Mutations in a nanobody directed at a DUF1491 family protein

The target was a DUF1491 family protein from Alphaproteobacteria. Its binding site combined a helical face with neighbouring strands and loops.

Target sequence: MVGRKDLSQRGSVTGKKTVGVPIFNLMSRLTTTMLVAGVMAEANQERVTMVLEHRGDNDRGAILVKLENSDGMMRVEARHHDPDKGAVWAAIHQDDWIESHVATGLVEKQMRYDADCWVVAIETSRGTNPFAQYDRDHI

Starting nanobody (VHH) sequence: EVKLVESGGGLVQPGGSLRLSCAASGSVGILDYMGWYRQTPGKQRDLVADISSDGSTYYGDSVKGRFTISRDNTKNTVYLQMNSLKPEDTAVYYCYGGELYGREYWGQGTQVTVSS

Predicted starting complex, target first:
């Protein structure tokens, strides 16, 4: 069974708006396509290199972000729901920065058991995740 | 905290068999996937096999047909039956497991040596 942790926020991202949800909760219900498009538009304005490596399910696909620093080391992050903090991005590996082949293997495992996930590769000099910034700005 | 503990490694002659086990313990439910990597000194990690909680399996090309992975969800334990072992199977075998999109955990490794 494929996990859907980043879709566990109130109101589900199934594409249907729930009655009575506050405006901030509406931002957490964007389809995955809309969320990725919004982040890419903001990243383009900030001249952040971002590549969509795999398109997943339009409405509810999970998102894996591969961050590459200037040393060529990688982080692989996924979006989680925290009961107190809301959306939280965290690495799906123990070490802080991992080698590229380790990151590739990790993503391949995730996609093998959830083919509906999105994979976005991002070059970052400071290790910042544009998706995490977008969550803070729009939620 | 999830902890993975491997067992069953050792020395065996070519053509022999070994069975590896790895048990997950700690504050965790059934892991979505569990599996094995192996590493020879100076080389990148090589995926051996993994298995999802629903029983779906994946095998690396070099072991397909010789190794069989299985799991017992009630014990949160994965097993690797290794048959027809060859000297090139000599490596440290690392257990791993995790939830999809969550943290992946790794064991400390168990040595398998295939030598006549």
């Amino acid at each position: 069974m494929v996990g859907r942790k980043d879709l566990s926020q109130r109101g589900s991202v199934t594409g249907k708006k729930t009655v009575g949800v506050p405006i901030f909760n509406l931002m957490s219900r964007l389809t995955t396509t809309m969320l990725v498009a919004g982040v890419m538009a903001e990243a383009n304005q900030e001249r952040v290199t971002m590549v969509l490596e795999h398109r997943g399910d339009n409405d509810r696909g999970a998102i894996l972000v591969k961050l590459e620093n200037s040393d060529g080391m990688m982080r692989v992050e996924a979006r989680h729901h925290d009961p107190d903090k809301g959306a939280v991005w965290a690495a799906i590996h123990q070490d802080d920065w991992i080698e590229s082949h380790v990151a590739t293997g990790l993503v391949e495992k995730q996609m093998r058991y959830d083919a509906d996930c999105w994979v976005v590769a991002i070059e970052t000099s400071r290790g910042t995740n544009p998706f995490a910034q977008y969550d803070r700005d729009h939620i | 905290e999830v902890k993975l503990v491997e067992s069953g490694g050792g020395l065996v002659q070519p053509g022999g068999s070994l069975r590896l086990s790895c048990a997950a313990s700690g504050s965790v439910g059934i892991l979505d996937y569990m599996g094995w990597y192996r590493q020879t000194p100076g080389k990148q990690r090589d995926l051996v096999a993994d298995i999802s909680s629903d029983g779906s399996t994946y095998y690396g090309d070099s072991v397909k047909g010789r190794f069989t992975i299985s799991r017992d969800n009630t014990k949160n334990t994965v097993y690797l039956q290794m048959n027809s072992l060859k000297p090139e199977d000599t490596a440290v075998y690392y257990c791993y497991g995790g939830e999809l999109y969550g943290r992946e955990y790794w064991g400390q490794g168990t040595q398998v040596t295939v030598s006549s």

All structures and effects on binding were computed predictions, not measurements. Numbering is sequential along each chain and follows no antibody scheme.

In the starting model, the binder's three CDR loops and part of its framework met the target's helical residues Lys109, Gln110, Arg112 and Tyr113. CDR3 also reached a nonpolar patch around target Leu64 and ran beside the target loop from Ile92 to Gln94. Each variant was made from, and compared with, the best design so far, called the baseline.

Due to D50N, the predicted interaction was severely undermined. Binder Asp50, in CDR2, had formed a salt bridge with target Arg112 and had hydrogen-bonded to and packed against target Tyr113. With asparagine, the binder could not be placed reliably. Since the two side chains are similar in size, the negative charge was probably what mattered.

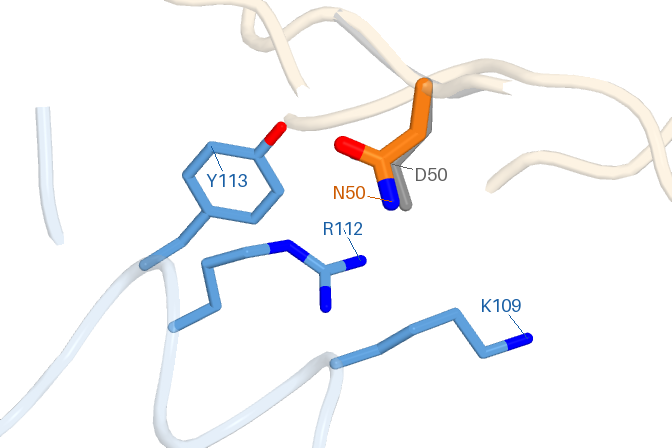
D50N laid onto the earlier design's pose, with the old side chain in gray, the new one in orange, and target Lys109, Arg112 and Tyr113 in blue. Throughout, dashed lines are the polar contacts of just the one model drawn; some don't hold up in repeat predictions, and the text doesn't count them.

The next change was R103L, and its predicted effect was a much tighter hold on the target. In CDR3, Arg103 had rested against target Gln94, whereas leucine lay against target Ile92, His93 and Gln94. Binder Tyr33 also gained contact with target Lys109. A compact nonpolar side chain appeared to fit this loop better than a long, charged one. This variant became the baseline.

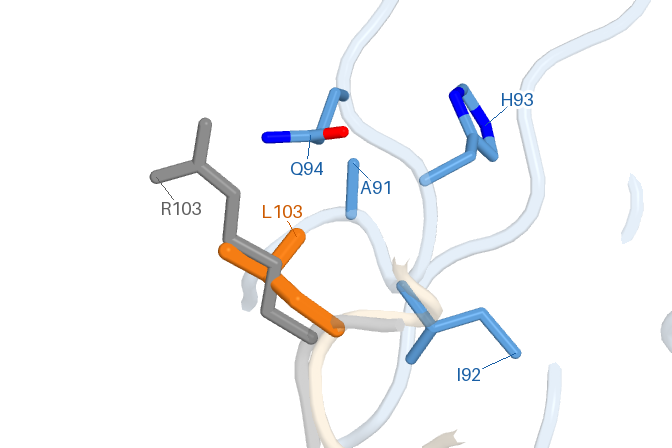
R103L beside target Ala91, Ile92, His93 and Gln94.

The Y101S variant's predicted affinity sank far below the baseline. Tyr101, in CDR3, had packed against target Ala62, Leu64, Ala78, Asp114 and Cys117, with a hydrogen bond to Asp114 and backbone hydrogen bonds to target His80 and Gln110. The serine variant had no dependable binding pose, suggesting that a small polar side chain suited this largely nonpolar pocket poorly.

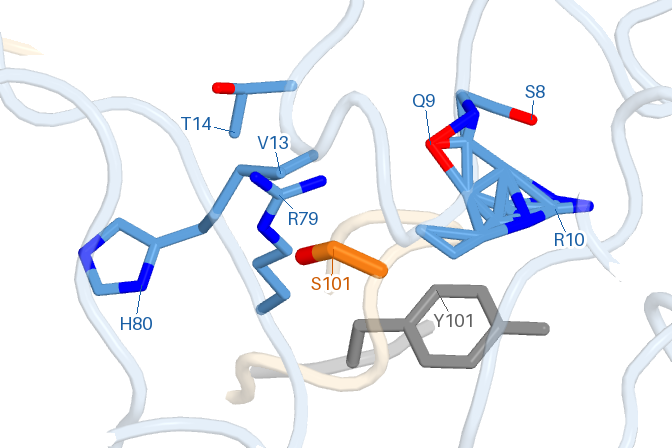
Y101S with target Ser8, Gln9, Arg10, Val13, Thr14, Arg79 and His80.

For the S56R variant, computed affinity stayed about level with the baseline. Ser56, in CDR2, had only grazed target Tyr113, and the longer arginine packed against it. The added contact brought no evident benefit, and the mutation was not kept.

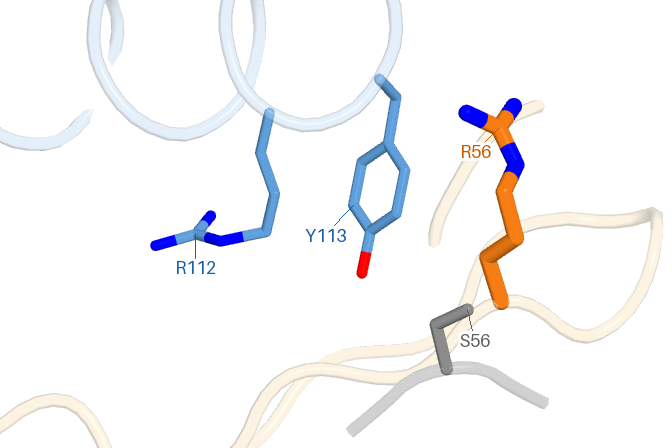
S56R near target Arg112 and Tyr113.

With Y33T, the modelled interaction was greatly weakened. Tyr33, in CDR1, had lain against target Lys109 and Tyr113 and hydrogen-bonded to target Gln110. Threonine left the binder's placement uncertain. Although it retains a hydroxyl, it was probably too short to reach Gln110 or to replace the ring's packing on the helix.

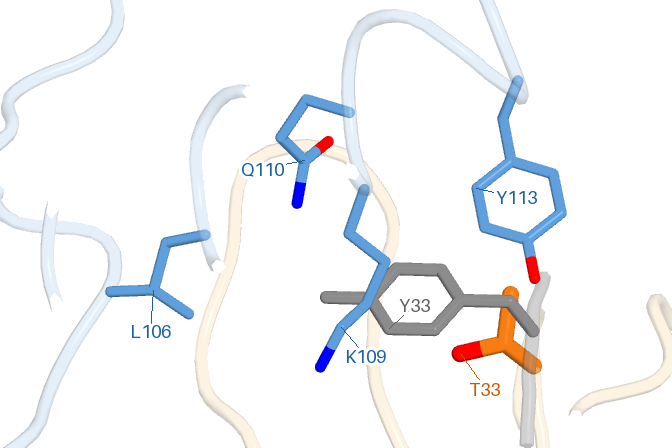
Y33T with target Leu106, Lys109, Gln110 and Tyr113.

The change L103P gave a looser predicted hold. Binder Leu103 had packed along target Ile92, His93 and Gln94, while proline only brushed Ile92 and His93. Proline has little reach and restricts the backbone, either of which could have spoiled the fit to this loop. Leucine was retained.

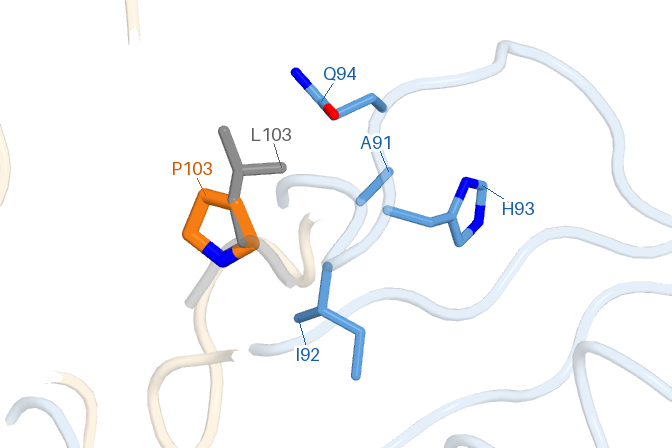
L103P beside target Ala91, Ile92, His93 and Gln94.

The I51F variant's affinity was predicted to drop below the baseline. Ile51, in CDR2, had made only marginal contact with target Tyr113, and phenylalanine made no consistent contact with the target. Elsewhere, binder Tyr33 lost its packing on target Lys109 and its hydrogen bond to target Gln110, and the backbone hydrogen bond between binder Asp50 and target Tyr113 disappeared. The larger ring may have disturbed nearby binder residues that do meet the helix.

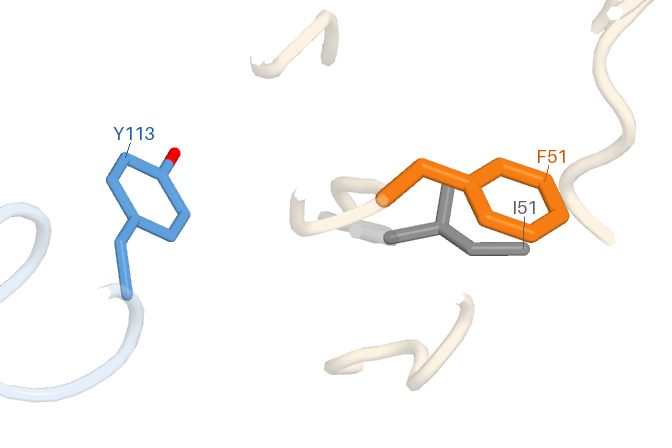
I51F with target Tyr113.

For the Y33W variant, predicted affinity fell far below the baseline. Tryptophan still packed against target Lys109 and Tyr113 but lacked the tyrosine's hydrogen bond to target Gln110, and the binder shifted. Binder Asp50 lost its packing and backbone hydrogen bond with target Tyr113, and framework Gln44 lost contact with target His101, although binder Leu100 gained contact with target Asp114. An aromatic ring alone was apparently insufficient at this position.

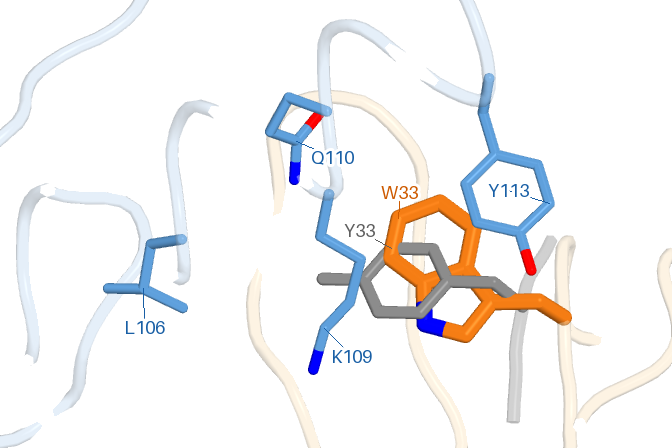
Y33W with target Leu106, Lys109, Gln110 and Tyr113.

E99F left the predicted interaction essentially undisturbed. Glu99, in CDR3, had scarcely touched target Arg4 and Gln110. The phenylalanine variant formed a backbone hydrogen bond to Gln110, but its ring found no steady packing partner, suggesting that this side chain contributed little. The baseline kept glutamate.

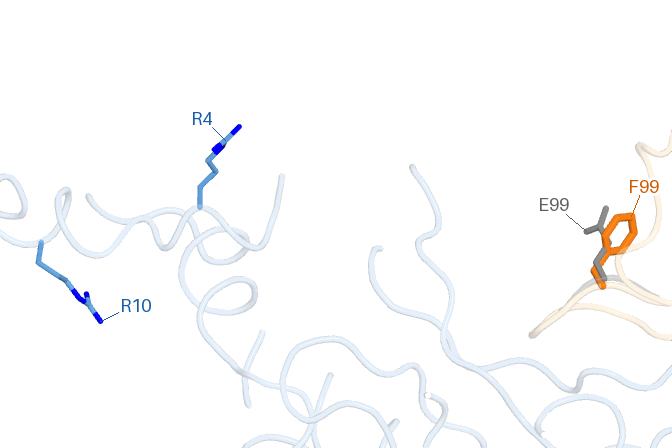
E99F with target Arg4 and Arg10.

The change Y101M gave a tighter predicted hold. Methionine preserved the packing against target Ala62, Leu64, Ala78 and Cys117 and the backbone hydrogen bonds to target His80 and Gln110. It gave up the tyrosine's contacts with target Asp114 and added packing against Gln110. Nearby, binder Glu99 gained a backbone hydrogen bond to target Gln110, and binder Leu100 met target Asp114. A flexible nonpolar side chain may have let CDR3 settle more closely into the site. The variant, carrying R103L+Y101M, became the baseline.

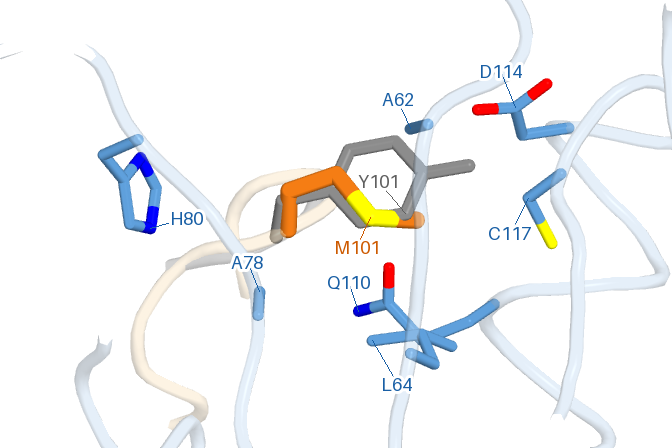
Y101M among target Ala62, Leu64, Ala78, His80, Gln110, Asp114 and Cys117.

The Y58I variant's computed affinity sank far below the baseline. Tyr58, in CDR2, had packed against target Arg112, and isoleucine did so too. However, framework Tyr37 lost contact with target Lys109, and binder Asp50 lost its backbone hydrogen bond with target Tyr113, while binder Tyr105 gained contact with target Gln94. A flat ring against the arginine may have positioned the binder on the helix in a way that a branched side chain could not.

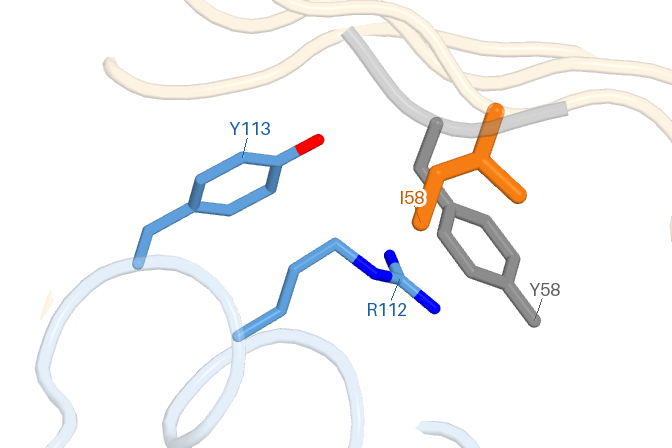
Y58I near target Arg112 and Tyr113.

For the L103I variant, expected affinity stayed roughly level. In this baseline, binder Leu103 lay against target Ile92 and His93. Isoleucine instead met target Ile92 and Gln94, and the backbone hydrogen bond between binder Glu99 and target Gln110 was lost. The loop seemed to accept either aliphatic isomer, and leucine stayed.

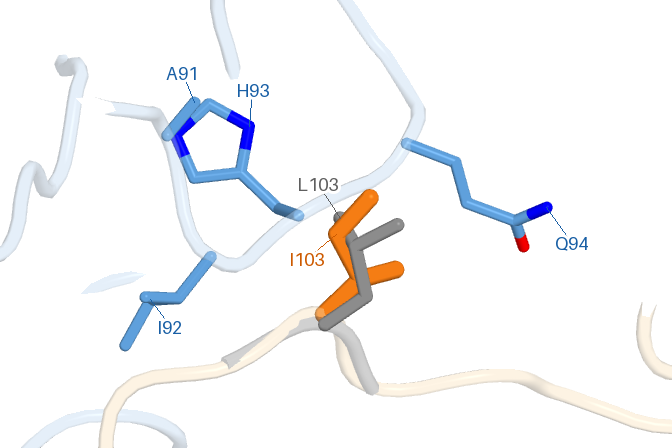
L103I beside target Ala91, Ile92, His93 and Gln94.

Due to Y33W, now made in the baseline containing Met101, the predicted interaction was severely undermined. Tryptophan retained packing on target Tyr113 but lost the tyrosine's contacts with target Lys109 and Gln110. Binder Asp50 lost its backbone hydrogen bond with Tyr113, and binder Leu100 no longer packed against target Gln110 or Asp114. Together with the threonine result, this suggested that the site favored tyrosine's particular combination of length, ring and hydroxyl.

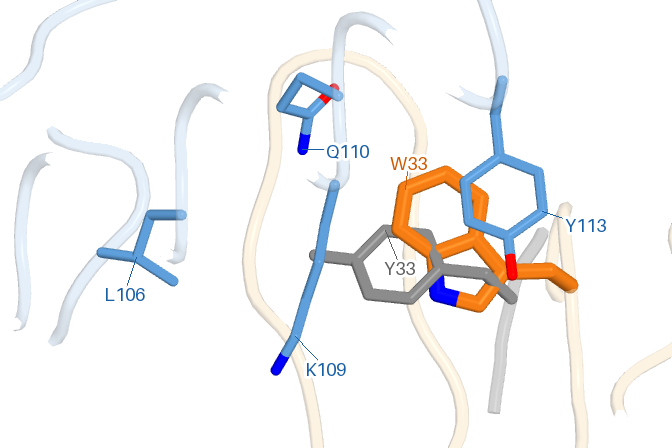
Y33W with target Leu106, Lys109, Gln110 and Tyr113.

The next change was Y58E, and the modelled hold was much looser. Glutamate packed against target Arg112, as tyrosine had, but formed no salt bridge despite its complementary charge. As with isoleucine, binder Tyr37 parted from target Lys109, and binder Asp50 lost its backbone hydrogen bond with target Tyr113. A negative charge was apparently no substitute for the ring.

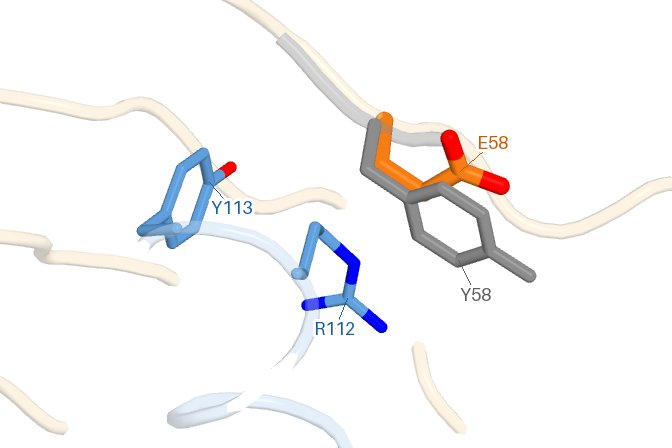
Y58E near target Arg112 and Tyr113.

The Y58R variant's affinity was predicted to fall far below the baseline. Arginine kept the packing on target Arg112 and gained a salt bridge with target Glu108, but brought its positive charge close to that of Arg112. Binder Asp50 lost its salt bridge with Arg112 and its backbone hydrogen bond with target Tyr113, and binder Tyr37 again lost target Lys109. Repulsion may have contributed, but nonpolar, acidic and basic replacements all fared badly, pointing to loss of the tyrosine as the shared cause.

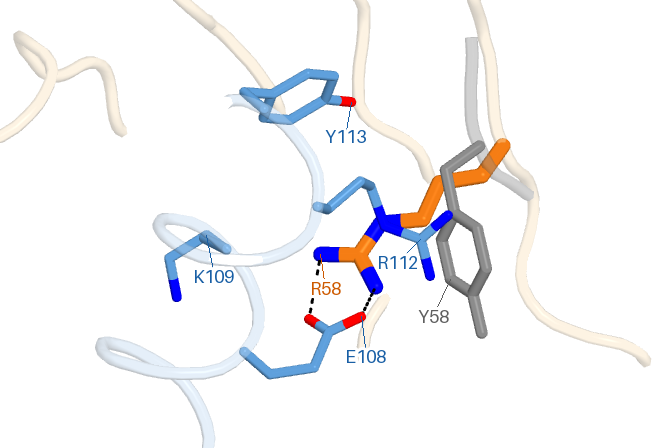
Y58R with target Glu108, Lys109, Arg112 and Tyr113.

For the M101A variant, predicted affinity stayed about level with the baseline. Alanine lost the methionine's packing against target Ala62, Leu64, Ala78, Gln110 and Cys117 but kept the backbone hydrogen bonds to target His80 and Gln110. Filling the pocket therefore seemed less important than seating the backbone, and small size alone could not account for the serine result. Serine's hydroxyl may have been unfavorable in nonpolar surroundings, though the contacts did not settle this. Methionine was retained.

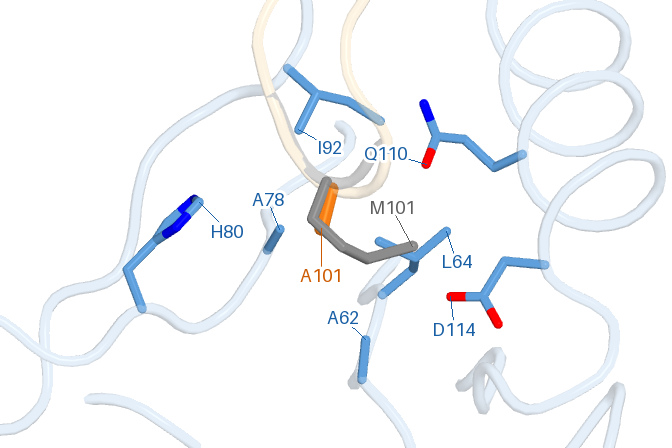
M101A among target Ala62, Leu64, Ala78, His80, Ile92, Gln110 and Asp114.

The best design overall was R103L+Y101M. Its interface was modelled with confidence, and it was predicted to bind far better than the starting nanobody.

Final sequence: EVKLVESGGGLVQPGGSLRLSCAASGSVGILDYMGWYRQTPGKQRDLVADISSDGSTYYGDSVKGRFTISRDNTKNTVYLQMNSLKPEDTAVYYCYGGELMGLEYWGQGTQVTVSS

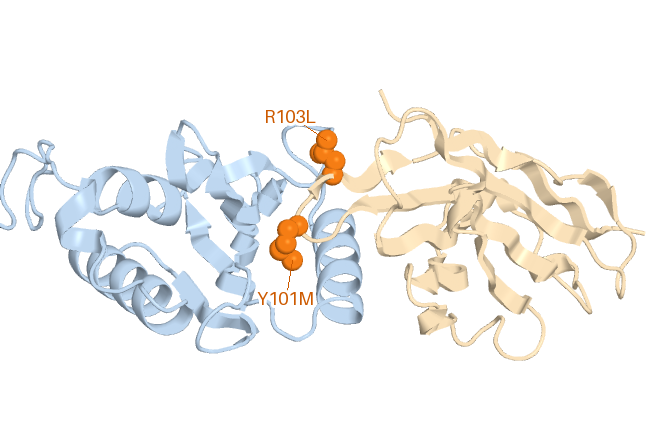
The whole final complex, with the target in pale blue, the binder in pale orange and the side chains of R103L+Y101M as orange spheres.

On the target's helix, the predictions favored a binder with aspartate at position 50 to pair with target Arg112, tyrosine at 58 to lie against that arginine, and tyrosine at 33 to span target Lys109, Gln110 and Tyr113. In CDR3, they favored leucine or isoleucine at 103 against the target's Ile92 loop, and a nonpolar residue at 101, methionine or alanine, that preserved the backbone hydrogen bonds to target His80 and Gln110. Binder Tyr37, Ser52, Tyr96, Leu100 and Glu104 also formed part of the interface, the last through a salt bridge with target Lys109 and a backbone hydrogen bond with target Ile92, but were not varied. The predictions disfavored every replacement tried at binder positions 33, 50 and 58, as well as phenylalanine at 51, serine at 101, and proline or arginine at 103. Larger side chains at binder positions 56 and 99 offered no predicted gain.